The binder covers a largely helical surface of a gene transfer agent family protein from Sulfitobacter, where exposed aromatic and aliphatic side chains lie among charged ones. It is a 93-residue minibinder that meets this surface with its third and fourth helices. All structures here are computed, and each outcome reflects how a predictive model rates the interface, with nothing measured.

Target sequence: MPITASAPAGGTIEQLGGESRPLVLRNGEIERFERQHNIGFFTVVESLFGKGDAPQVRHCRDLIALGLVGGGLPDRTADKIVDDLPPHENPRIRSMAMDLVGAIYLSEEDKKKDAELAGSSPKTGRKATTRKRKSKAQSLQD

Starting binder: SLTEEEKKELFKRAMEIINPLVEMLKRGEELDESVLKKAMEYIKKEFTDEEIIEMFHQVIDMLINPGKYSDDEVKAMRFLLKALIELPKEILQ

Backbone model:
């Protein structure tokens, strides 16, 4: 794809399953992670970023799978994509998880909270499609 | 790892990075990729691996306390966080 897909707000884009795919963790995905693994999300953030023991691989993999679900994939598809990654990809999976978790806190721009406009889309037949463009910086409205 | 005293000193050193970024934002300057590259080079040079890891966690703690910091401070902290997400990848691999 010549045109770069843009990451969702608070999320990332990764090459997974043969395609460029959006990932994002919202409150629902975070709650689901905590319930499924019986561990606090911040404890995993600490280990993922070097505090205490190293993170469990299954946590890193499931952060990616839940990120794909937050980005719009069905659970079963997300699980299969991640399950197909062999163990030698685990360092990359950790790096992707670090980007995904970090993106929660990098939440862009929101423009001062308010809509400050920066949008500049000249023309767009369909709004939803336009939202996927990476327009840099300032998306005006939220 | 770092003692509580060392963490307090690190917090002060992190603010010494954040405050000039805030001043740039107050003057209307952008925190662009060139500024990010300089910040990453400075941090790699001036801080140990353990300090970089701890600084990430301190910046996260600052960001999860909404309303305690100005908008420009929050922007500068998020900008610093970009560096602190990338630098540990090499440390932790």
């Amino acid at each position: 794809m010549p045109i770069t897909a843009s990451a969702p707000a608070g999320g990332t884009i990764e090459q997974l399953g043969g395609e460029s795919r959006p990932l994002v963790l919202r409150n629902g995905e975070i709650e689901r992670f905590e319930r499924q693994h019986n561990i606090g999300f911040f404890t995993v953030v600490e280990s993922l970023f070097g505090k205490g023991d190293a993170p469990q691989v299954r946590h890193c993999r499931d952060l990616i799978a839940l990120g794909l679900v937050g980005g719009g994939l069905p659970d079963r598809t997300a699980d299969k994509i991640v399950d197909d990654l062999p163990p030698h990809e685990n360092p990359r999976i950790r790096s992707m998880a670090m980007d995904l978790v970090g993106a929660i806190y990098l939440s862009e721009e929101d423009k001062k909270k308010d809509a400050e406009l920066a949008g500049s889309s000249p023309k767009t037949g369909r709004k939803a499609t336009t939202r996927k463009r990476k327009s840099k910086a300032q998306s005006l409205q939220d | 790892s770092l003692t509580e005293e060392e963490k307090k000193e690190l917090f002060k050193r992190a603010m010494e990075i954040i405050n000039p970024l805030v001043e740039m934002l107050k003057r209307g300057e952008e925190l662009d990729e060139s500024v990010l590259k300089k910040a990453m080079e400075y941090i790699k040079k001036e801080f140990t691996d353990e300090e970089i890891i701890e600084m990430f966690h301190q910046v996260i703690d600052m960001l999860i306390n909404p309303g305690k910091y100005s908008d420009d401070e929050v922007k500068a902290m998020r900008f610093l966080l970009k560096a602190l997400i990338e630098l540990p990848k090499e440390i932790l691999q």

Each step alters the current lead, initially the starting binder.

## Step 1: Leu81Phe

The binder's Leu81, in helix 4, rests against target Tyr105 and Leu106. With phenylalanine there, the design scores far below the current lead. The ring reaches target Gly102 and Tyr105, but the pose shifts and binder positions 78, 81 and 85 all lose Leu106. The larger side chain may not fit these surroundings.

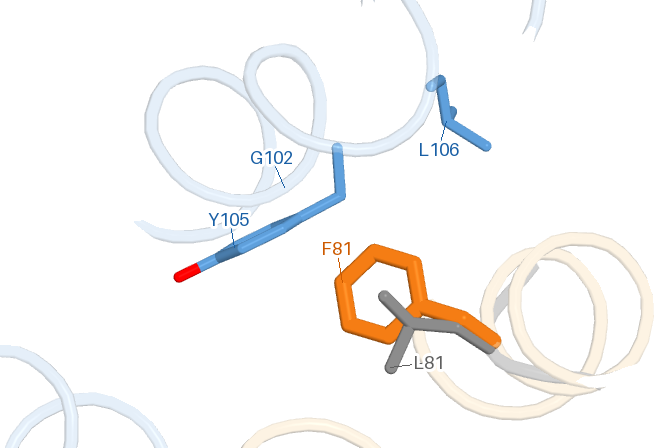
Leu81Phe beside target Gly102, Tyr105 and Leu106, with the old side chain gray, the new one orange and target residues blue. The close-ups each come from a single predicted structure, whose polar contacts are dashed; a bond that most other predictions lack is treated as absent in the text.

## Step 2: His57Phe and Ile60Leu

In binder helix 3, His57 touches target Glu46, Phe49 and Lys51 and hydrogen-bonds to the Phe49 backbone, while Ile60 touches target Tyr105. The pair scores above the starting binder and becomes the current lead. Phe57 keeps the same neighbors without the hydrogen bond, Leu60 adds target Phe42, and binder Arg78 and Leu81 slip off Tyr105. Better nonpolar packing is a plausible cause, though neither substitution can be credited alone.

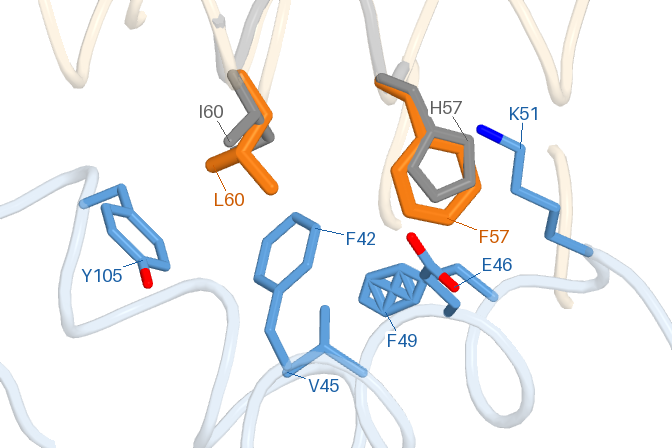
His57Phe and Ile60Leu with target Phe42, Glu46, Phe49, Lys51 and Tyr105.

## Step 3: Ile53Ser and Leu92Ile

Binder Ile53 lies against target Gly50, and Leu92, at the end of helix 4, spans target Phe49, Gly50 and Arg94. This variant scores below the current lead. Ser53 gains a hydrogen bond to the Phe49 backbone, but Ile92 retains only Arg94. The new bond probably cannot repay the lost nonpolar contact.

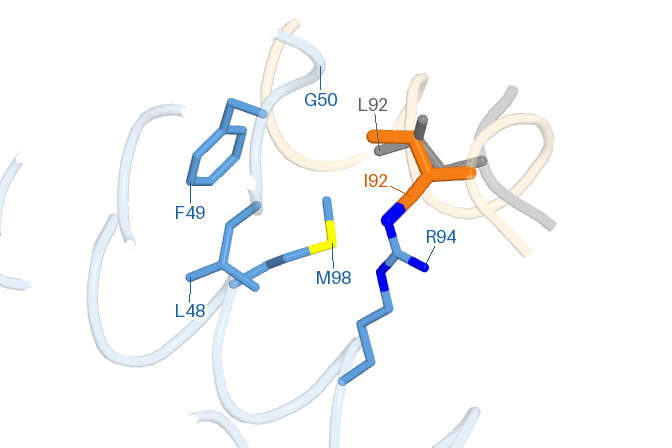
Leu92Ile near target Phe49, Gly50 and Arg94.

## Step 4: Glu86Tyr and Gln93Tyr

The binder's Glu86 sits near the like-charged target Asp99, and its terminal Gln93 grazes target Pro91 and Ser95. Together the tyrosines score far below the current lead. Tyr86 finds no stable partner, while Tyr93 meets target Pro91, Arg94 and Ser95 and hydrogen-bonds to the Pro91 backbone. Binder Ile64 leaves Tyr105 for Phe42, but the contacts do not readily explain so large a drop.

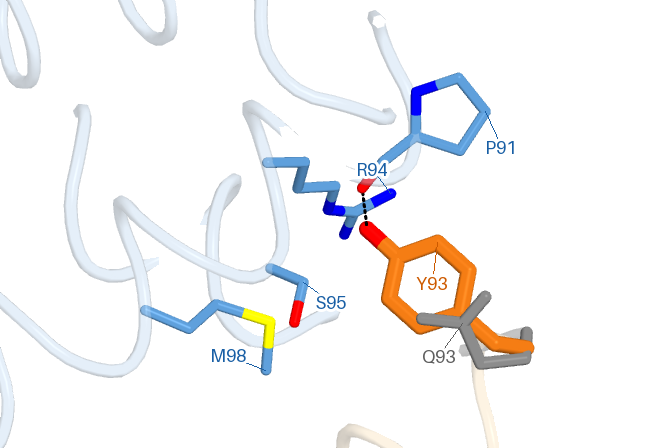
Gln93Tyr beside target Pro91, Arg94 and Ser95.

## Step 5: Arg78Lys

Arg78, in binder helix 4, touches target Leu106 and forms a salt bridge with Glu108. Lysine scores about level with the current lead and is not kept. It holds Leu106, hydrogen-bonds to the target's Ser107 backbone and pairs with Asp110 instead. Either long, positive side chain seems to suit this acidic edge.

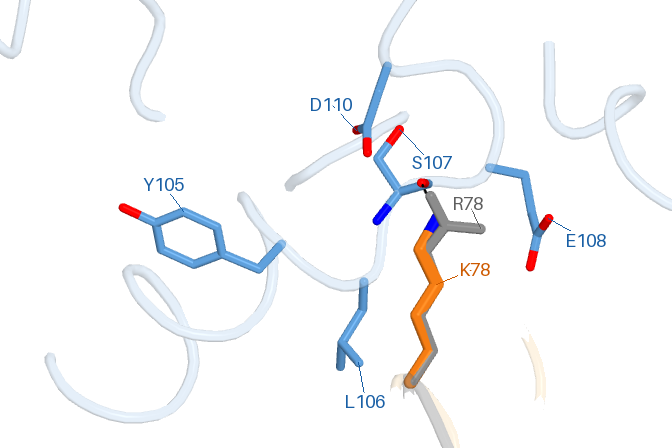
Arg78Lys with target Leu106, Ser107, Glu108 and Asp110.

## Step 6: Leu81Phe

In the current lead, binder Leu81 touches only target Leu106. Phenylalanine now scores above the lead and is carried forward. The ring covers target Gly102, Tyr105 and Leu106 together, and binder Ile64 gains Phe42. Only Phe57 and Leu60 distinguish this design from that of step 1, so they presumably seat the binder in a way that leaves room for the ring.

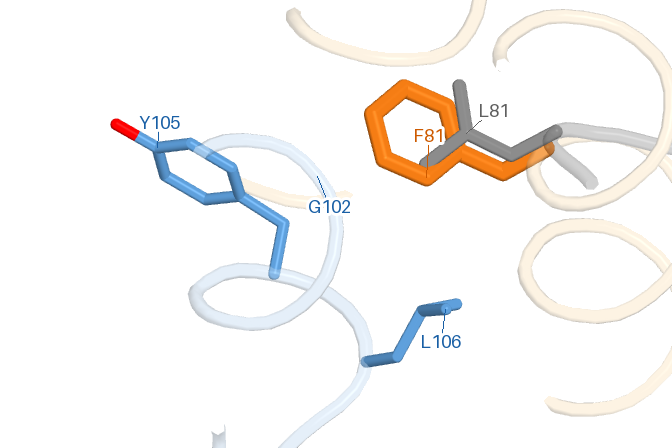
Leu81Phe against target Gly102, Tyr105 and Leu106.

## Step 7: Phe57Trp and Leu92Glu

Binder Phe57 contacts target Val45, Glu46, Phe49 and Lys51, while Leu92 contacts Phe49, Gly50 and Arg94. The result scores far below the current lead. The model cannot place this binder with confidence, so its contacts are unknown. Tryptophan may be too bulky, or glutamate too polar, next to target Phe49.

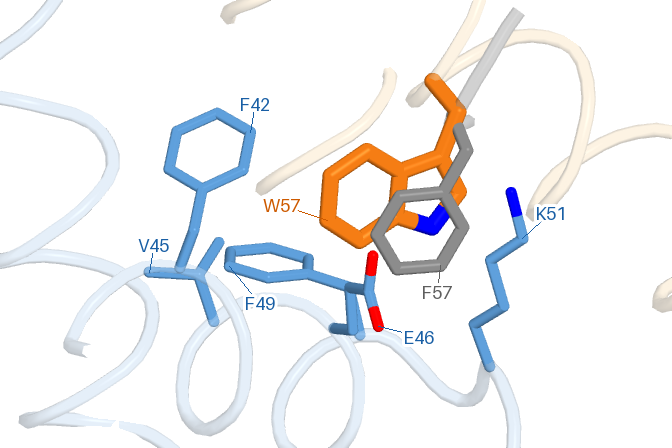
Phe57Trp with target Val45, Glu46, Phe49 and Lys51.

## Step 8: Arg78Tyr

The binder's Arg78 lies along target Leu106 and Glu108. Tyrosine leaves the design scoring far below the current lead. The binder adopts a different pose, with Tyr78 touching only Leu106. Since lysine is tolerated here, the likely problem is the loss of positive charge, flexibility or both.

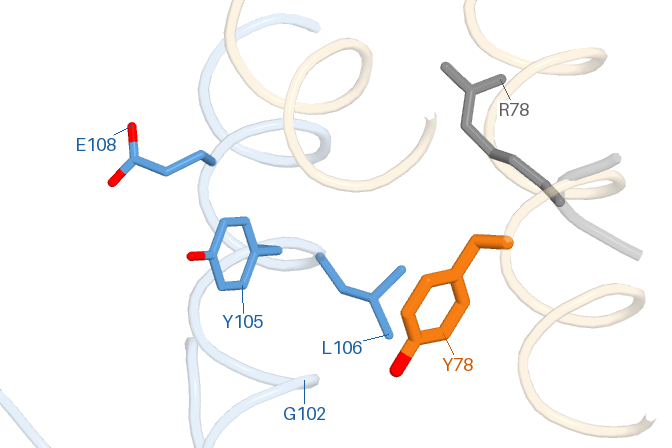
Arg78Tyr near target Tyr105, Leu106 and Glu108.

## Step 9: Leu84Gln

Leu84, in binder helix 4, only brushes target Phe49. Even so, glutamine scores far below the current lead. Gln84 makes no lasting target contact, and the neighboring Ile85 loses Phe49. The leucine may support the binder's own helix packing, a role that suits a polar amide poorly.

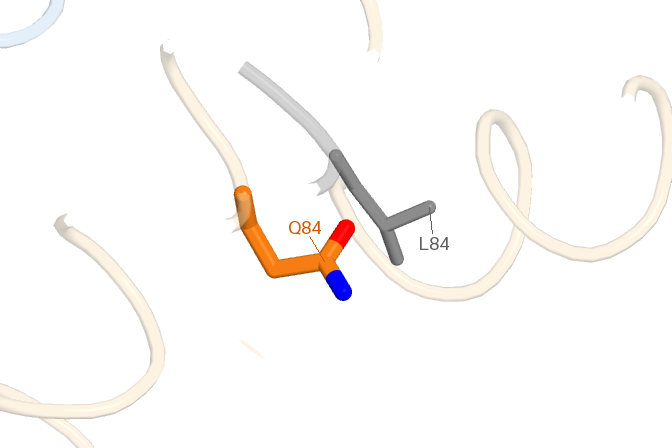
Leu84Gln, with no target residue close enough to be drawn.

## Step 10: Phe56Ile and Leu92Gln

Binder Phe56 and Leu92 both touch target Phe49, and Leu92 also reaches Gly50 and Arg94. The double substitution scores far below the current lead. Ile56 stays on Phe49, whereas Gln92 hydrogen-bonds to Arg94 and gives up its other two partners. As in step 3, thinner cover around Phe49 may be responsible, and binder Ile64 again loses Tyr105.

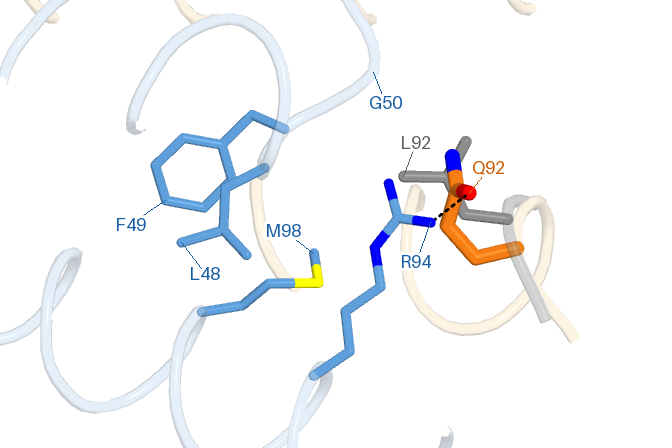
Leu92Gln near target Phe49, Gly50 and Arg94.

## Step 11: Lys89Arg and Gln93Arg

The binder's Lys89 lies across target Ser95 and Met98 and forms a salt bridge with Asp99, while Gln93 has no steady partner. With both arginines, the design scores far below the current lead. Arg89 keeps the salt bridge and hydrogen-bonds to Ser95 but loses Met98, and Arg93 stays unengaged. Lysine's hydrocarbon stem may matter, or added positive charge near target Arg94 may be unfavorable.

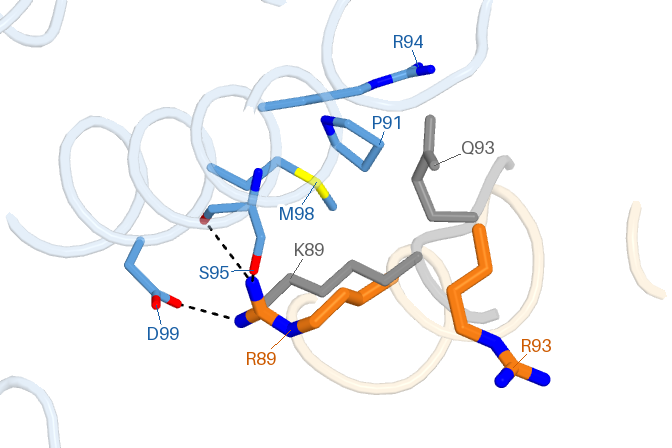
Lys89Arg and Gln93Arg with target Arg94, Ser95, Met98 and Asp99.

## Step 12: Arg78Lys and Pro88Leu

Binder Arg78 touches target Leu106 and Glu108, and Pro88, within helix 4, touches target Phe49. This combination scores above the current lead and replaces it. Lys78 keeps only Leu106, Leu88 stays on Phe49, and binder Lys89 packs more closely against Asp99. Lysine alone made little difference in step 5, which points tentatively to Leu88. It restores a backbone NH to the helix and offers a larger nonpolar surface.

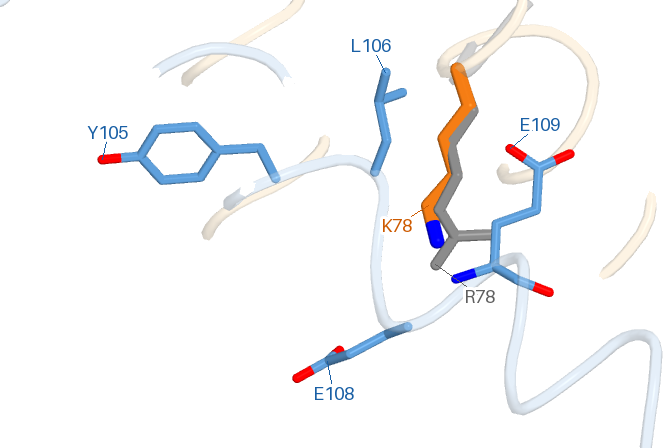
Arg78Lys beside target Tyr105, Leu106, Glu108 and Glu109.

## Step 13: Tyr42Met and Ile64Val

The binder's Tyr42, in helix 2, is outside the interface, and Ile64 touches target Tyr105. The variant scores on a par with the current lead, which stands. Met42 remains clear of the target, Val64 keeps Tyr105, and binder Phe57 gains target Phe42. A smaller branched side chain appears sufficient at position 64.

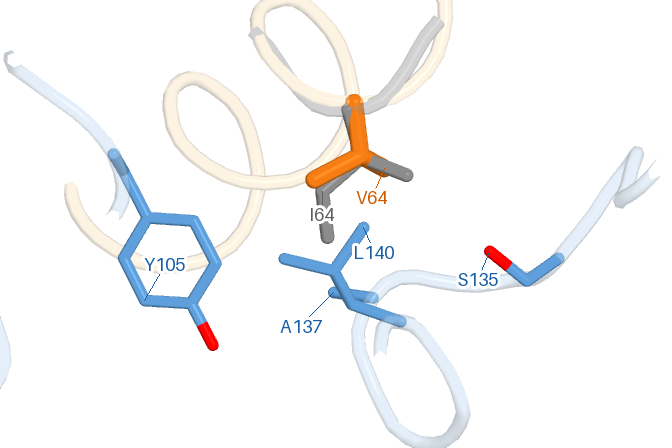
Ile64Val with target Tyr105, Ser135, Ala137 and Leu140.

## Step 14: Glu41Ala and Lys78Arg

Binder Glu41, in helix 2, has no regular target contact, while Lys78 touches target Leu106. These substitutions score about even with the current lead and are set aside. Ala41 gains no partner, and Arg78 extends to target Glu108 and Glu109. Arginine and lysine again look interchangeable, supporting Leu88 as the source of the gain in step 12.

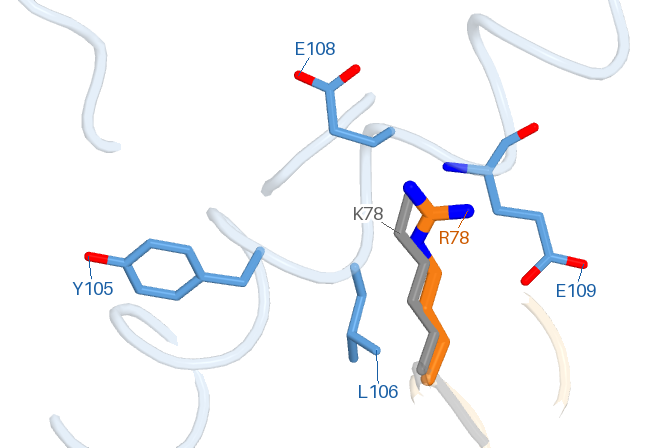
Lys78Arg near target Leu106, Glu108 and Glu109.

## Step 15: Ile17Leu

Ile17, in binder helix 1, makes no sustained contact with the target. Leucine scores much the same, and the current lead stays. Leu17 is equally uninvolved, so this conservative exchange probably leaves the binding face intact.

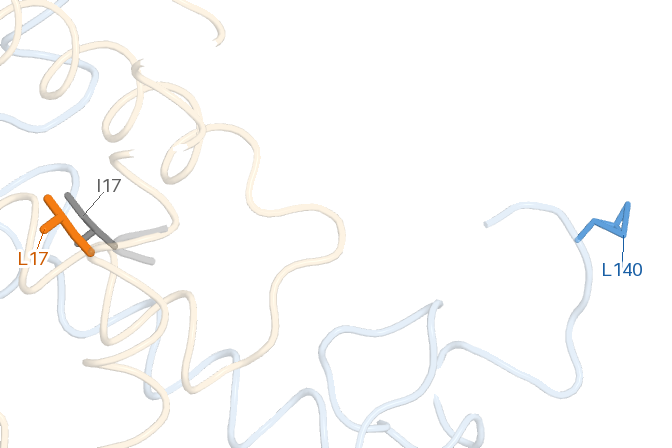
Ile17Leu with target Leu140.

## Step 16: Pro66Lys and Phe79His

Neither binder Pro66, in the loop after helix 3, nor Phe79, in helix 4, steadily touches the target. The pair ties approximately with the current lead and is not adopted. Lys66 skims target Asp110, and His79 finds no partner. The opposite charges probably meet too loosely to help.

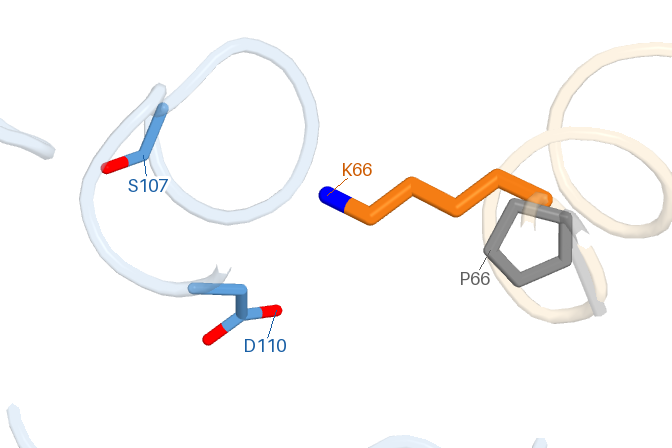
Pro66Lys near target Ser107 and Asp110.

## Step 17: Asp71Asn

Asp71, early in binder helix 4, has no consistent target partner. Asparagine scores neither clearly above nor below the current lead, which is retained. Asn71 just reaches target Asp114, apparently too marginal a contact for the removal of a negative charge to matter.

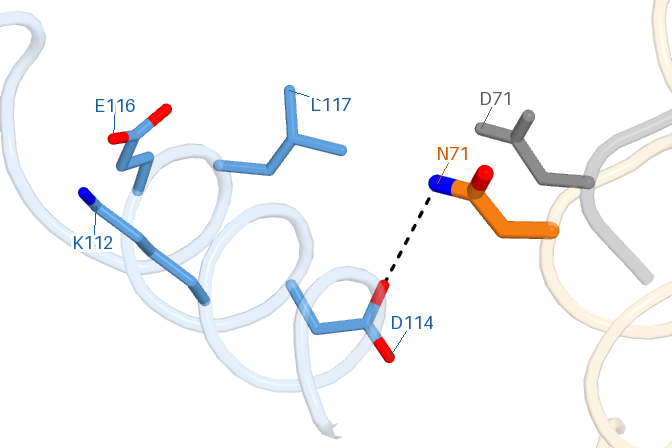
Asp71Asn with target Lys112, Asp114, Glu116 and Leu117.

## The final design and its target

The best design is the lead from step 12, carrying His57Phe, Ile60Leu, Arg78Lys, Leu81Phe and Pro88Leu. It scores far above the starting binder, and its interface is predicted with confidence.

Final binder: SLTEEEKKELFKRAMEIINPLVEMLKRGEELDESVLKKAMEYIKKEFTDEEIIEMFFQVLDMLINPGKYSDDEVKAMKFLFKALIELLKEILQ

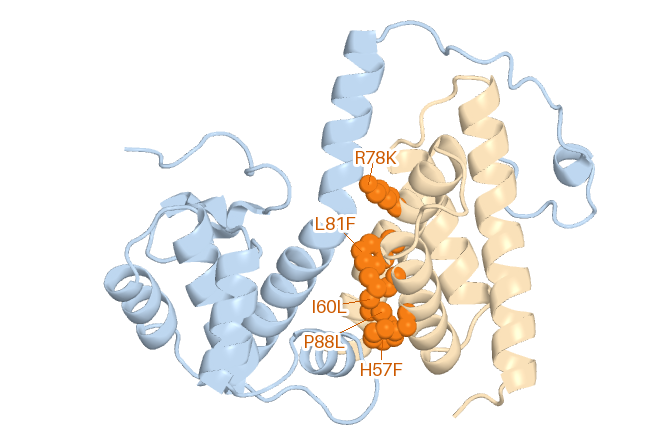
The final complex, with the target pale blue, the binder pale orange and side chains that differ from the start as orange spheres.

The predictions favor nonpolar cover over two target patches. Around Phe49 and Gly50, the binder supplies aromatic Phe56 and Phe57 and aliphatic Ile53, Ile85, Leu88 and Leu92, with Leu84 as likely support. At Gly102, Tyr105 and Leu106, it supplies Leu60, isoleucine or valine at 64, and Phe81, whose ring helps only once Phe57 and Leu60 are present.

At the margins, the predictions favor lysine at binder position 89, lying over target Met98 and pairing with Asp99, and lysine or arginine at 78, beside Leu106 and the acidic residues beyond it. They disfavor tyrosine at 78 and glutamine at 84. Replacing Leu92 or enlarging Gln93 also looks risky, though both are tested only in pairs. Substitutions away from the interface change little, and new hydrogen bonds do not appear to compensate for lost packing around target Phe49.